Fitting a nanobody to a bacterial DUF7716 domain

A surface that mixes oily side chains, charges and exposed backbone poses an awkward chemical problem. A binder has to cover the nonpolar parts while giving every polar group it buries a partner as good as the water it displaces. The target here, a bacterial DUF7716 domain-containing protein, offered such a surface, made of strand residues, loops and a helical patch bearing acidic side chains. All structures and binding effects described here were computed, and none was measured.

Target sequence: MNSANFKHKIYLIEDFIQLVKQKIERSEKYDPTFFYAIYTKEDSLFLGQKILISNTVSVSDDDSEIYPEDVIAHRFSYSCSDENIQDVIDLAIQQKPNATDGELVHALNHYLEKDNFLDLN

Starting nanobody: QVQLQESGGGLVQPGGSLRLSCAASGSISSNAIMGWYRQAPGKQREQVATIINEDLTNYADSVKGRFTISRDNAKNTVYLQMNSLKPEDTAVYYCNANQLTPDDEIEDSWGQGTQVTVSS

Structure prediction before any mutation:
């Protein structure tokens, strides 16, 4: 069984996208240890960007958001969920198997801004 | 820029213990994400344990309760205490440091590895 060994690490966004394309950052079975979020220091996503992959944000009893300690230590901000990137990348590759990393980042930005999927074809 | 050197590997019987050390040279932030990874022949490299500063640790499920990562920032060294070793722990163990430099660049440095063999 593979462990959830991809979290708590800083990536170039395109390097992490390779993991998403290969689906190695997901469990075939329900396993909450594979749940993650993407954190950035910028408002939008772009090729060459540094991202931090870490646990999801939780909410305390007083409605305060609780960020993972690595996110706080490196001063990153929430960007999007594991489902966001997984759904966008899966659909983009289905539409265009040879999509470039730039096209994939563009598709993700489109989804986050417009709340619908970009048609690459 | 950062150079990492592992030591402490060797041959040990099942149930035995080893302590790996990773000495770092160069500029490493206390906030660097440091860790141990391992790779058995024919398998993908897997994360074993990570540490930020001296206290923020994460472990692979396969080693929880048996392995302990620690970090001495003053010595610029990361350790992996491996107890209750099993044949399936046999692998080359690699040290890793992942950080943002002051110039906001990713530095992802790896050591050369140290062999751990658990066999009777």
């Amino acid at each position: 069984m593979n462990s959830a060994n991809f979290k708590h690490k800083i990536y170039l966004i395109e390097d992490f996208i390779q993991l998403v394309k290969q689906k190695i950052e997901r469990s075939e079975k329900y396993d909450p240890t594979f749940f993650y979020a993407i954190y950035t220091k910028e408002d939008s996503l772009f090729l060459g960007q540094k991202i931090l992959i870490s646990n999801t944000v939780s909410v305390s009893d007083d409605d305060s958001e609780i960020y993972p300690e690595d996110v706080i230590a490196h001063r990153f901000s929430y960007s999007c969920s594991d489902e966001n990137i997984q759904d966008v990348i899966d659909l983009a590759i289905q539409q265009k198997p040879n999509a470039t990393d730039g096209e994939l980042v563009h598709a993700l930005n489109h989804y986050l801004e417009k709340d619908n999927f970009l048609d690459l074809n | 820029q950062v150079q990492l050197q592992e030591s402490g590997g060797g041959l040990v019987q099942p149930g035995g213990s080893l302590r790996l050390s990773c000495a770092a040279s160069g500029s490493i932030s206390s906030n660097a994400i440091m860790g141990w990874y391992r790779q058995a022949p024919g398998k993908q490299r897997e994360q074993v344990a990570t540490i930020i500063n001296e206290d923020l640790t994460n472990y692979a499920d396969s080693v929880k309760g048996r392995f302990t990562i620690s970090r001495d920032n003053a010595k610029n060294t990361v350790y992996l205490q491996m107890n209750s070793l099993k044949p399936e722990d046999t692998a080359v163990y690699y040290c890793n440091a992942n950080q943002l430099t002051p110039d906001d660049e990713i530095e992802d440095s790896w050591g050369q590895g140290t062999q751990v063999t658990v066999s009777s």

Residues are numbered sequentially along each chain, without an antibody numbering scheme. In the starting model, the nanobody's CDR3 lay against the target's strands. Its Asn98 rested on target Lys9 and hydrogen-bonded to the backbone of Ile10, while its Leu100 and Ile106 also covered Ile10. CDR1 and CDR2 met the helical patch around target Glu69, Asp70 and His74. Each round applied one or more swaps to the best design so far, called the template.

The first round tried D104E in CDR3, which left predicted binding about the same. Like the aspartate, Glu104 made a backbone hydrogen bond to target Lys50, so lengthening the side chain while keeping its charge preserved the contact. New hydrogen bonds from framework Arg45 and Gln47 to target Asn5 and Lys7 brought no evident benefit, and the template stayed as it was.

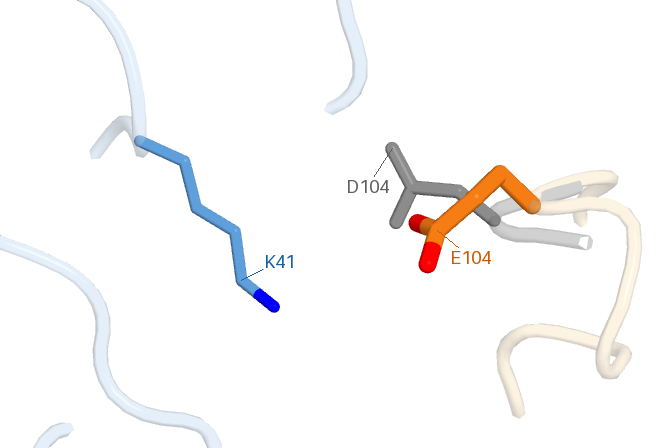
D104E near target Lys41, with the old side chain in gray, the new one in orange and target residues in blue. Throughout, dashed lines are the polar contacts of just the one model drawn; only those that persist from model to model count as bonds in the text.

Next, N31I in CDR1 was paired with D104E, and the result was again level with the template in silico. Ile31 kept the backbone hydrogen bond that Asn31 had made to target His74 and added packing against Ala73 and His74. Glu104 now formed a salt bridge with target Lys41. The cost of stripping water from these groups may have offset the extra contacts. Neither swap was kept.

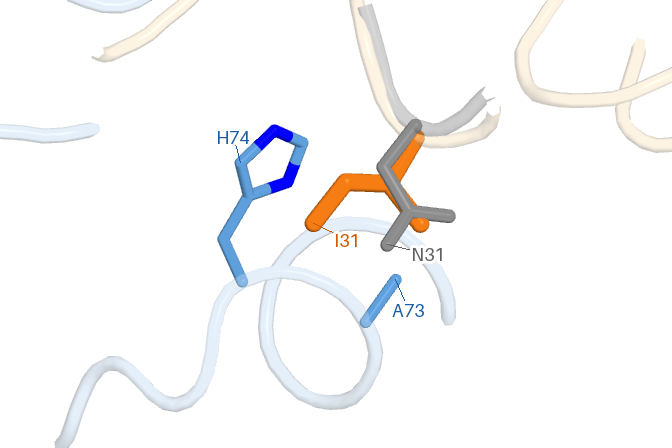
N31I beside target Ala73 and His74.

N98L, in CDR3, was predicted to diminish binding. Asn98 had lain against target Lys9 and hydrogen-bonded to the backbone of Ile10, whereas the leucine variant could not be placed reliably on the target. Leucine is similar in size but has no amide, so it probably left that backbone group without a partner. Asn98 was retained.

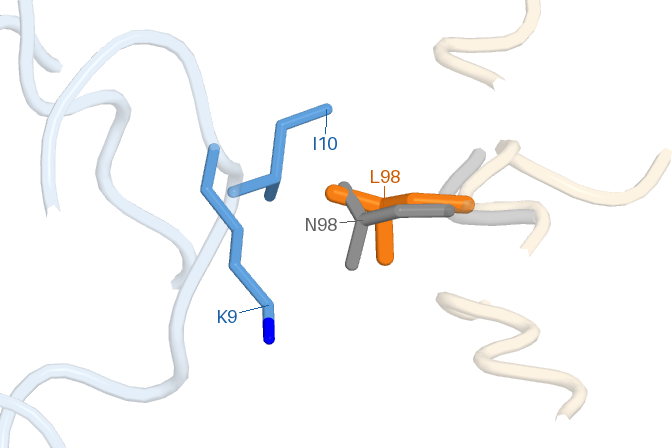
N98L near target Lys9 and Ile10, with the variant laid onto the earlier design's pose.

The following round combined I33E in CDR1 with D108Q in CDR3, for a predicted loss. Ile33 had packed against target His8 and His74, and Asp108 had only grazed Lys9. No dependable binding arrangement emerged for the variant. Putting a charge in a packing position and removing an acid near a lysine were both plausible causes, but the pair could not be separated, and both were dropped.

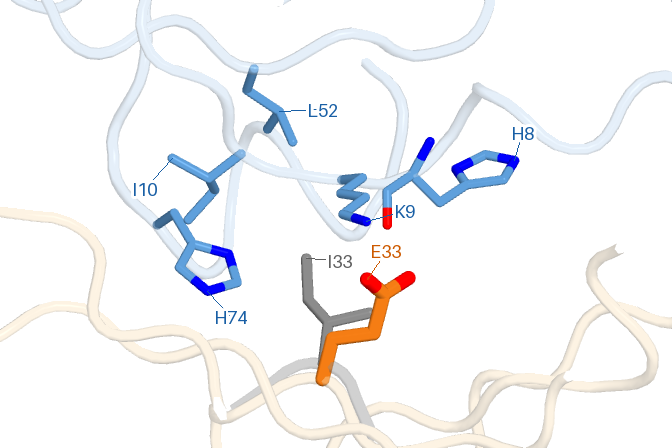
I33E among target His8, Lys9, Ile10, Leu52 and His74, with the variant overlaid on the earlier pose.

D108S on its own also underperformed in silico. Although Asp108 had made only marginal contact with target Lys9, the position of the nanobody became uncertain with serine there. Opposite charges attract even without close packing, which suggested that the aspartate contributed more than its light touch implied. It stayed in the template.

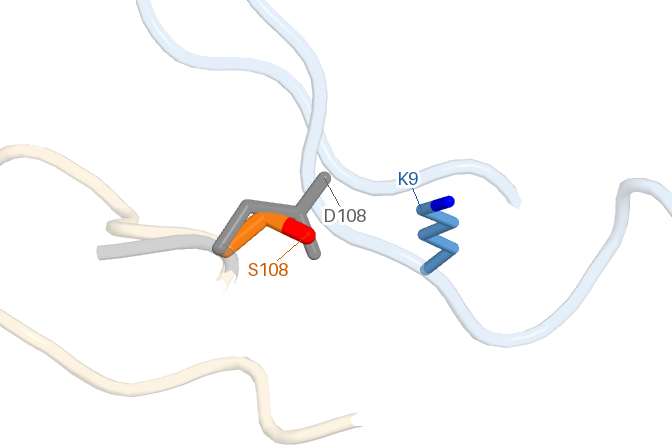
D108S near target Lys9, with the variant superimposed on the earlier pose.

I106L, another CDR3 swap, was predicted to boost binding. Ile106 had touched target Ile10, Tyr11, Leu12 and Lys50, while Leu106 packed on just Ile10 and Tyr11, so the contacts alone did not explain the gain. Leucine is similarly nonpolar but branches farther from the backbone, and that shape may have sat more comfortably against the strand. This variant became the template.

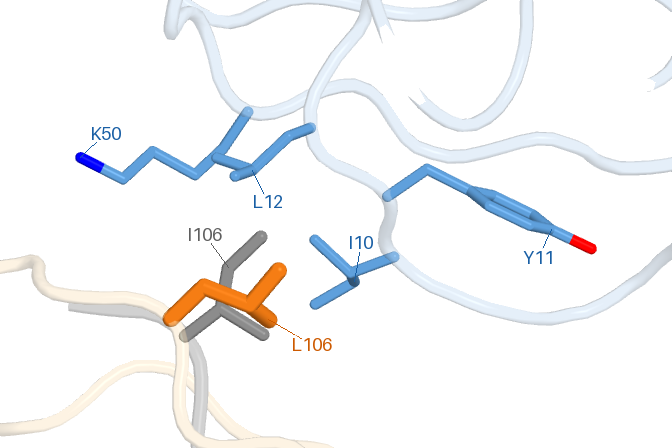
I106L against target Ile10, Tyr11, Leu12 and Lys50.

At the same position, L106S produced a large predicted loss. The packing of Leu106 on target Ile10 and Tyr11 gave way to a model with no trustworthy placement. Serine is small and polar and can cover little of such a surface. Taken with the isoleucine result, this pointed to a need for nonpolar bulk, and Leu106 was kept.

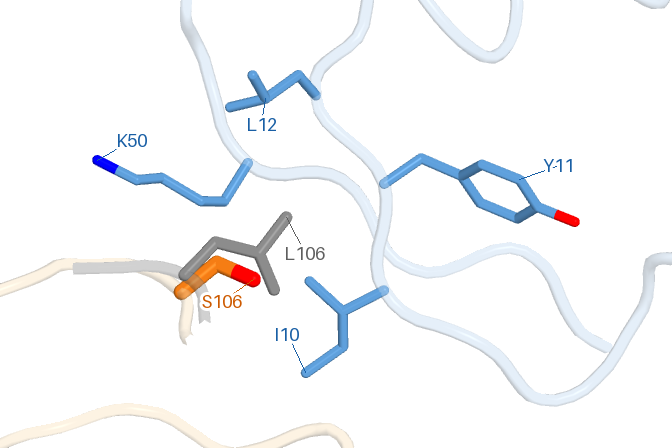
L106S near target Ile10, Tyr11, Leu12 and Lys50, with the variant set onto the earlier pose.

A round joining I33Y and the CDR2 swap I52F with L106S was predicted to bind worse than the template. Ile33 had packed on target Lys9, Ile10 and His74; Tyr33 lay against His8, Ile10, Asp70 and His74 and hydrogen-bonded to Asp70. Phe52 extended the contact of Ile52 with target Asp70 to Glu69, Ala73 and His74. Ser106, however, merely brushed target Lys50, and the nanobody shifted. Its Asn53 gained a hydrogen bond to target Glu69, but its Asp55 came close to that same negative charge, and Asn98 lost its bond to the Ile10 backbone. The rings may have partly offset the serine, since the loss was smaller than with L106S alone. None of these swaps was adopted.

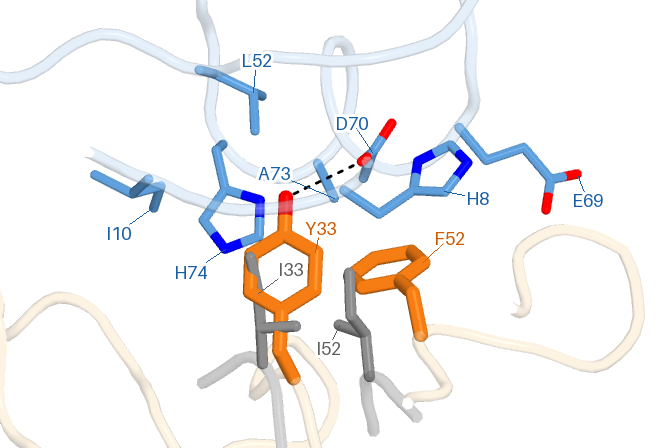
I33Y and I52F among target His8, Ile10, Leu52, Glu69, Asp70, Ala73 and His74.

D108L was expected to hurt badly. In the model of the current template, Asp108 formed a salt bridge with target Lys9, and with leucine there the complex could not be modelled with confidence. Serine, leucine and the glutamine tried alongside I33E all lacked the negative charge, making its removal the simplest shared explanation. The aspartate remained.

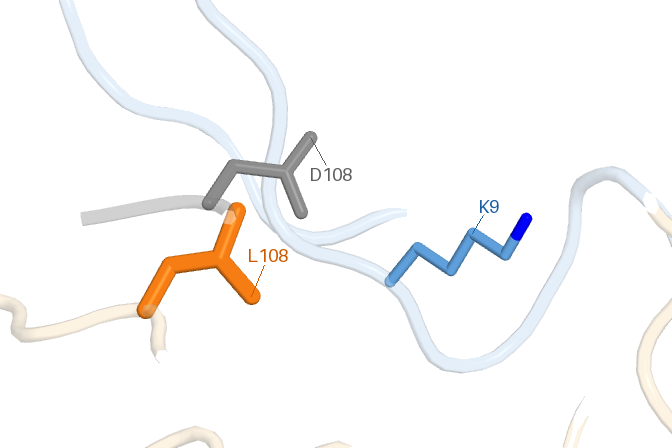
D108L beside target Lys9.

Then came N31E, L56I and L100V, one in each CDR, which together gave a large predicted gain. Glu31 kept the backbone hydrogen bond to target His74 and added a salt bridge with Arg75. Ile56 packed on target Glu69 as the leucine had. The smaller Val100 still covered target Ile10 and Lys50 but no longer reached Phe76, and nearby the nanobody's Asp104 gained a salt bridge with Lys50. Better charge pairing at both ends of the site was a plausible reason, although no single swap could be credited. All three entered the template.

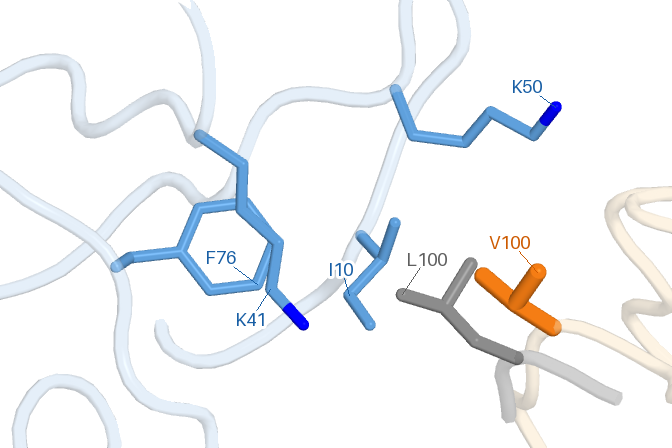
L100V among target Ile10, Lys41, Lys50 and Phe76.

N58L, in CDR2, underperformed by a wide margin in silico. Leu58 packed on target His8 just as Asn58 had, but the hydrogen bond from framework Gln47 to the backbone of target Lys7 disappeared. The neutral amide may have supported a polar arrangement that leucine could not, though the contact changes were modest for so large a drop. Asn58 was left in place.

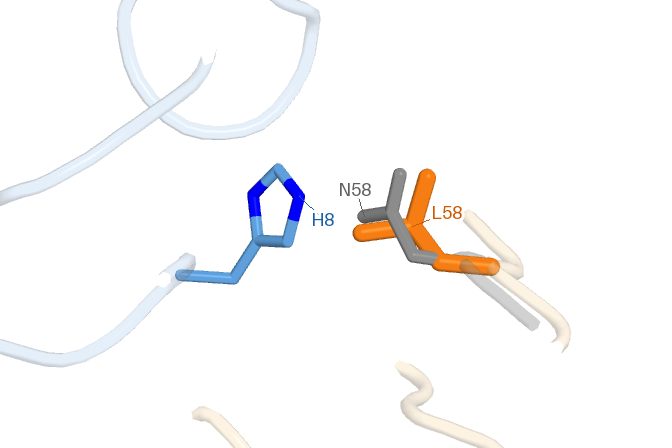
N58L next to target His8.

Introducing two acids, I33D and N58D, was predicted to diminish binding sharply. Asp33 hydrogen-bonded to target His74 but gave up the packing of Ile33 on His8, Lys9, Ile10 and His74. Asp58 hardly reached target His8. The nanobody's Glu31 and Gln47 also lost their hydrogen bonds to His74 and Lys7. Neither new acid found a salt bridge, so burying unpaired charge may have been costly. The template was unchanged.

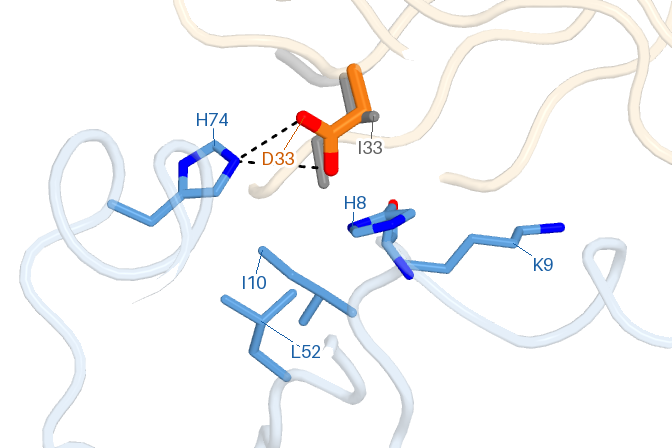
I33D among target His8, Lys9, Ile10, Leu52 and His74.

D104G brought a predicted loss. Gly104 preserved the backbone hydrogen bond to target Lys50 but could not make the aspartate's salt bridge with it. Glycine may also have loosened the loop. Since glutamate had been tolerated earlier, an acidic side chain appeared useful here, and Asp104 stayed.

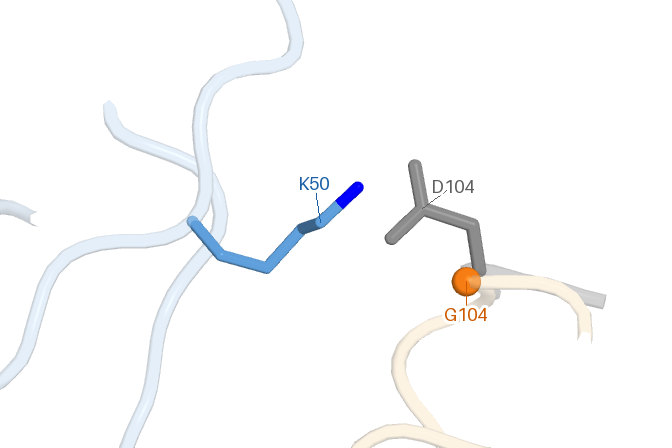
D104G beside target Lys50.

The pair I33T and I52L outperformed the template in silico. Thr33 only skimmed target His8 and His74, where Ile33 had packed on these and on Lys9 and Ile10. Leu52 lay against target Asp70 and His74 like the isoleucine before it. The nanobody's Asn98 gained packing on target Lys9, while Glu31 lost its backbone hydrogen bond to His74. These contacts offered no clear explanation, though a smaller, uncharged residue at 33 may have eased crowding. Both swaps were carried forward, their separate contributions unknown.

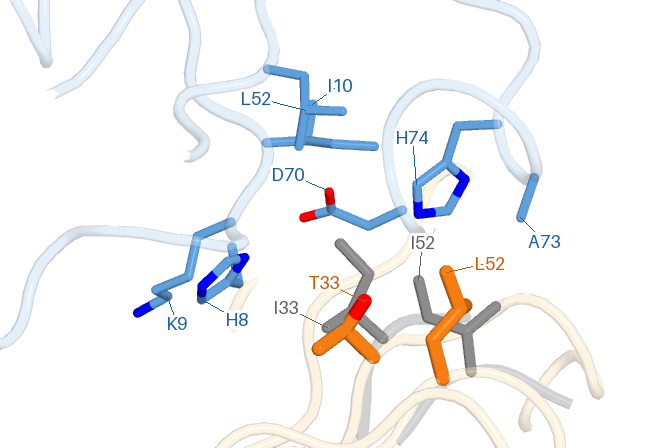
I33T and I52L among target His8, Lys9, Ile10, Leu52, Asp70, Ala73 and His74.

Combining L52F and N58L with the CDR3 swap N96K was predicted to bind far worse. The nanobody adopted a different pose. Phe52 left target Asp70 and His74 for Tyr11, Asp15 and Leu19, and Leu58 lay on Gln18 and Gln22 instead of hydrogen-bonding to and packing on His8 as the asparagine had. Asn96 had grazed target Lys9, whereas Lys96 brushed Leu12 and Asp15. N58L had already been unfavorable alone, and a lysine facing Lys9 may have added repulsion in the original pose. The variant was set aside.

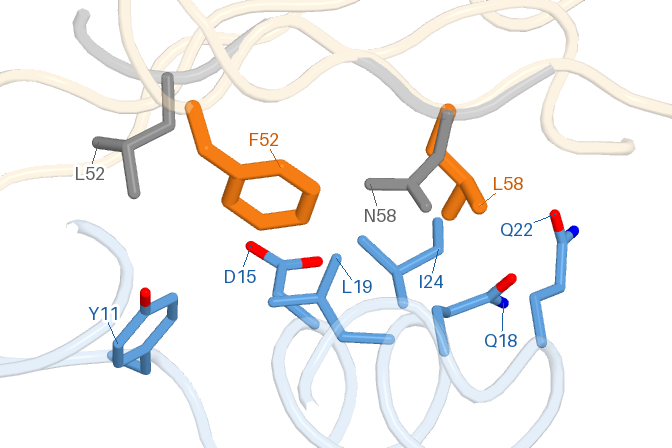
L52F and N58L near target Tyr11, Asp15, Gln18, Leu19, Gln22 and Ile24, with the old binder laid onto the new pose.

The best design overall therefore carried N31E, I33T, I52L, L56I, L100V and I106L. It was predicted to bind far better than the starting nanobody, and its interface was modelled with confidence.

Final nanobody: QVQLQESGGGLVQPGGSLRLSCAASGSISSEATMGWYRQAPGKQREQVATILNEDITNYADSVKGRFTISRDNAKNTVYLQMNSLKPEDTAVYYCNANQVTPDDELEDSWGQGTQVTVSS

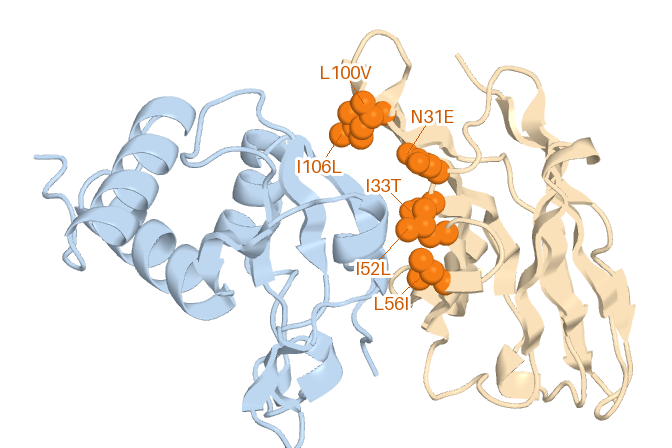
The whole final complex, with the target in pale blue, the nanobody in pale orange and side chains that differ from the start as orange spheres.

For this target, the predictions favored a nonpolar core with well-placed polar partners around it. The core was the binder's Leu106 over target Ile10, Tyr11 and Leu12, with Val100 alongside. Neutral amides were preferred at binder positions 98 and 58, where they hydrogen-bonded to the target's Ile10 backbone and His8, while framework Arg45 and Gln47 held the loop at Asn5 and Lys7. Acids were favored opposite the target's basic residues: Asp108 at Lys9, Asp104 at Lys50 and, on less direct evidence, Glu31 at Arg75. Near the helical patch, the best combination used a small, uncharged Thr33 with aliphatic Leu52 and Ile56.

The predictions argued against serine at binder position 106, leucine at 58 or 98, and removing the acid at 104 or 108. Acids at 33, aspartate at 58, aromatic rings at 33 or 52 and lysine at 96 appeared only in unfavorable combinations, so they warranted caution without being individually ruled out.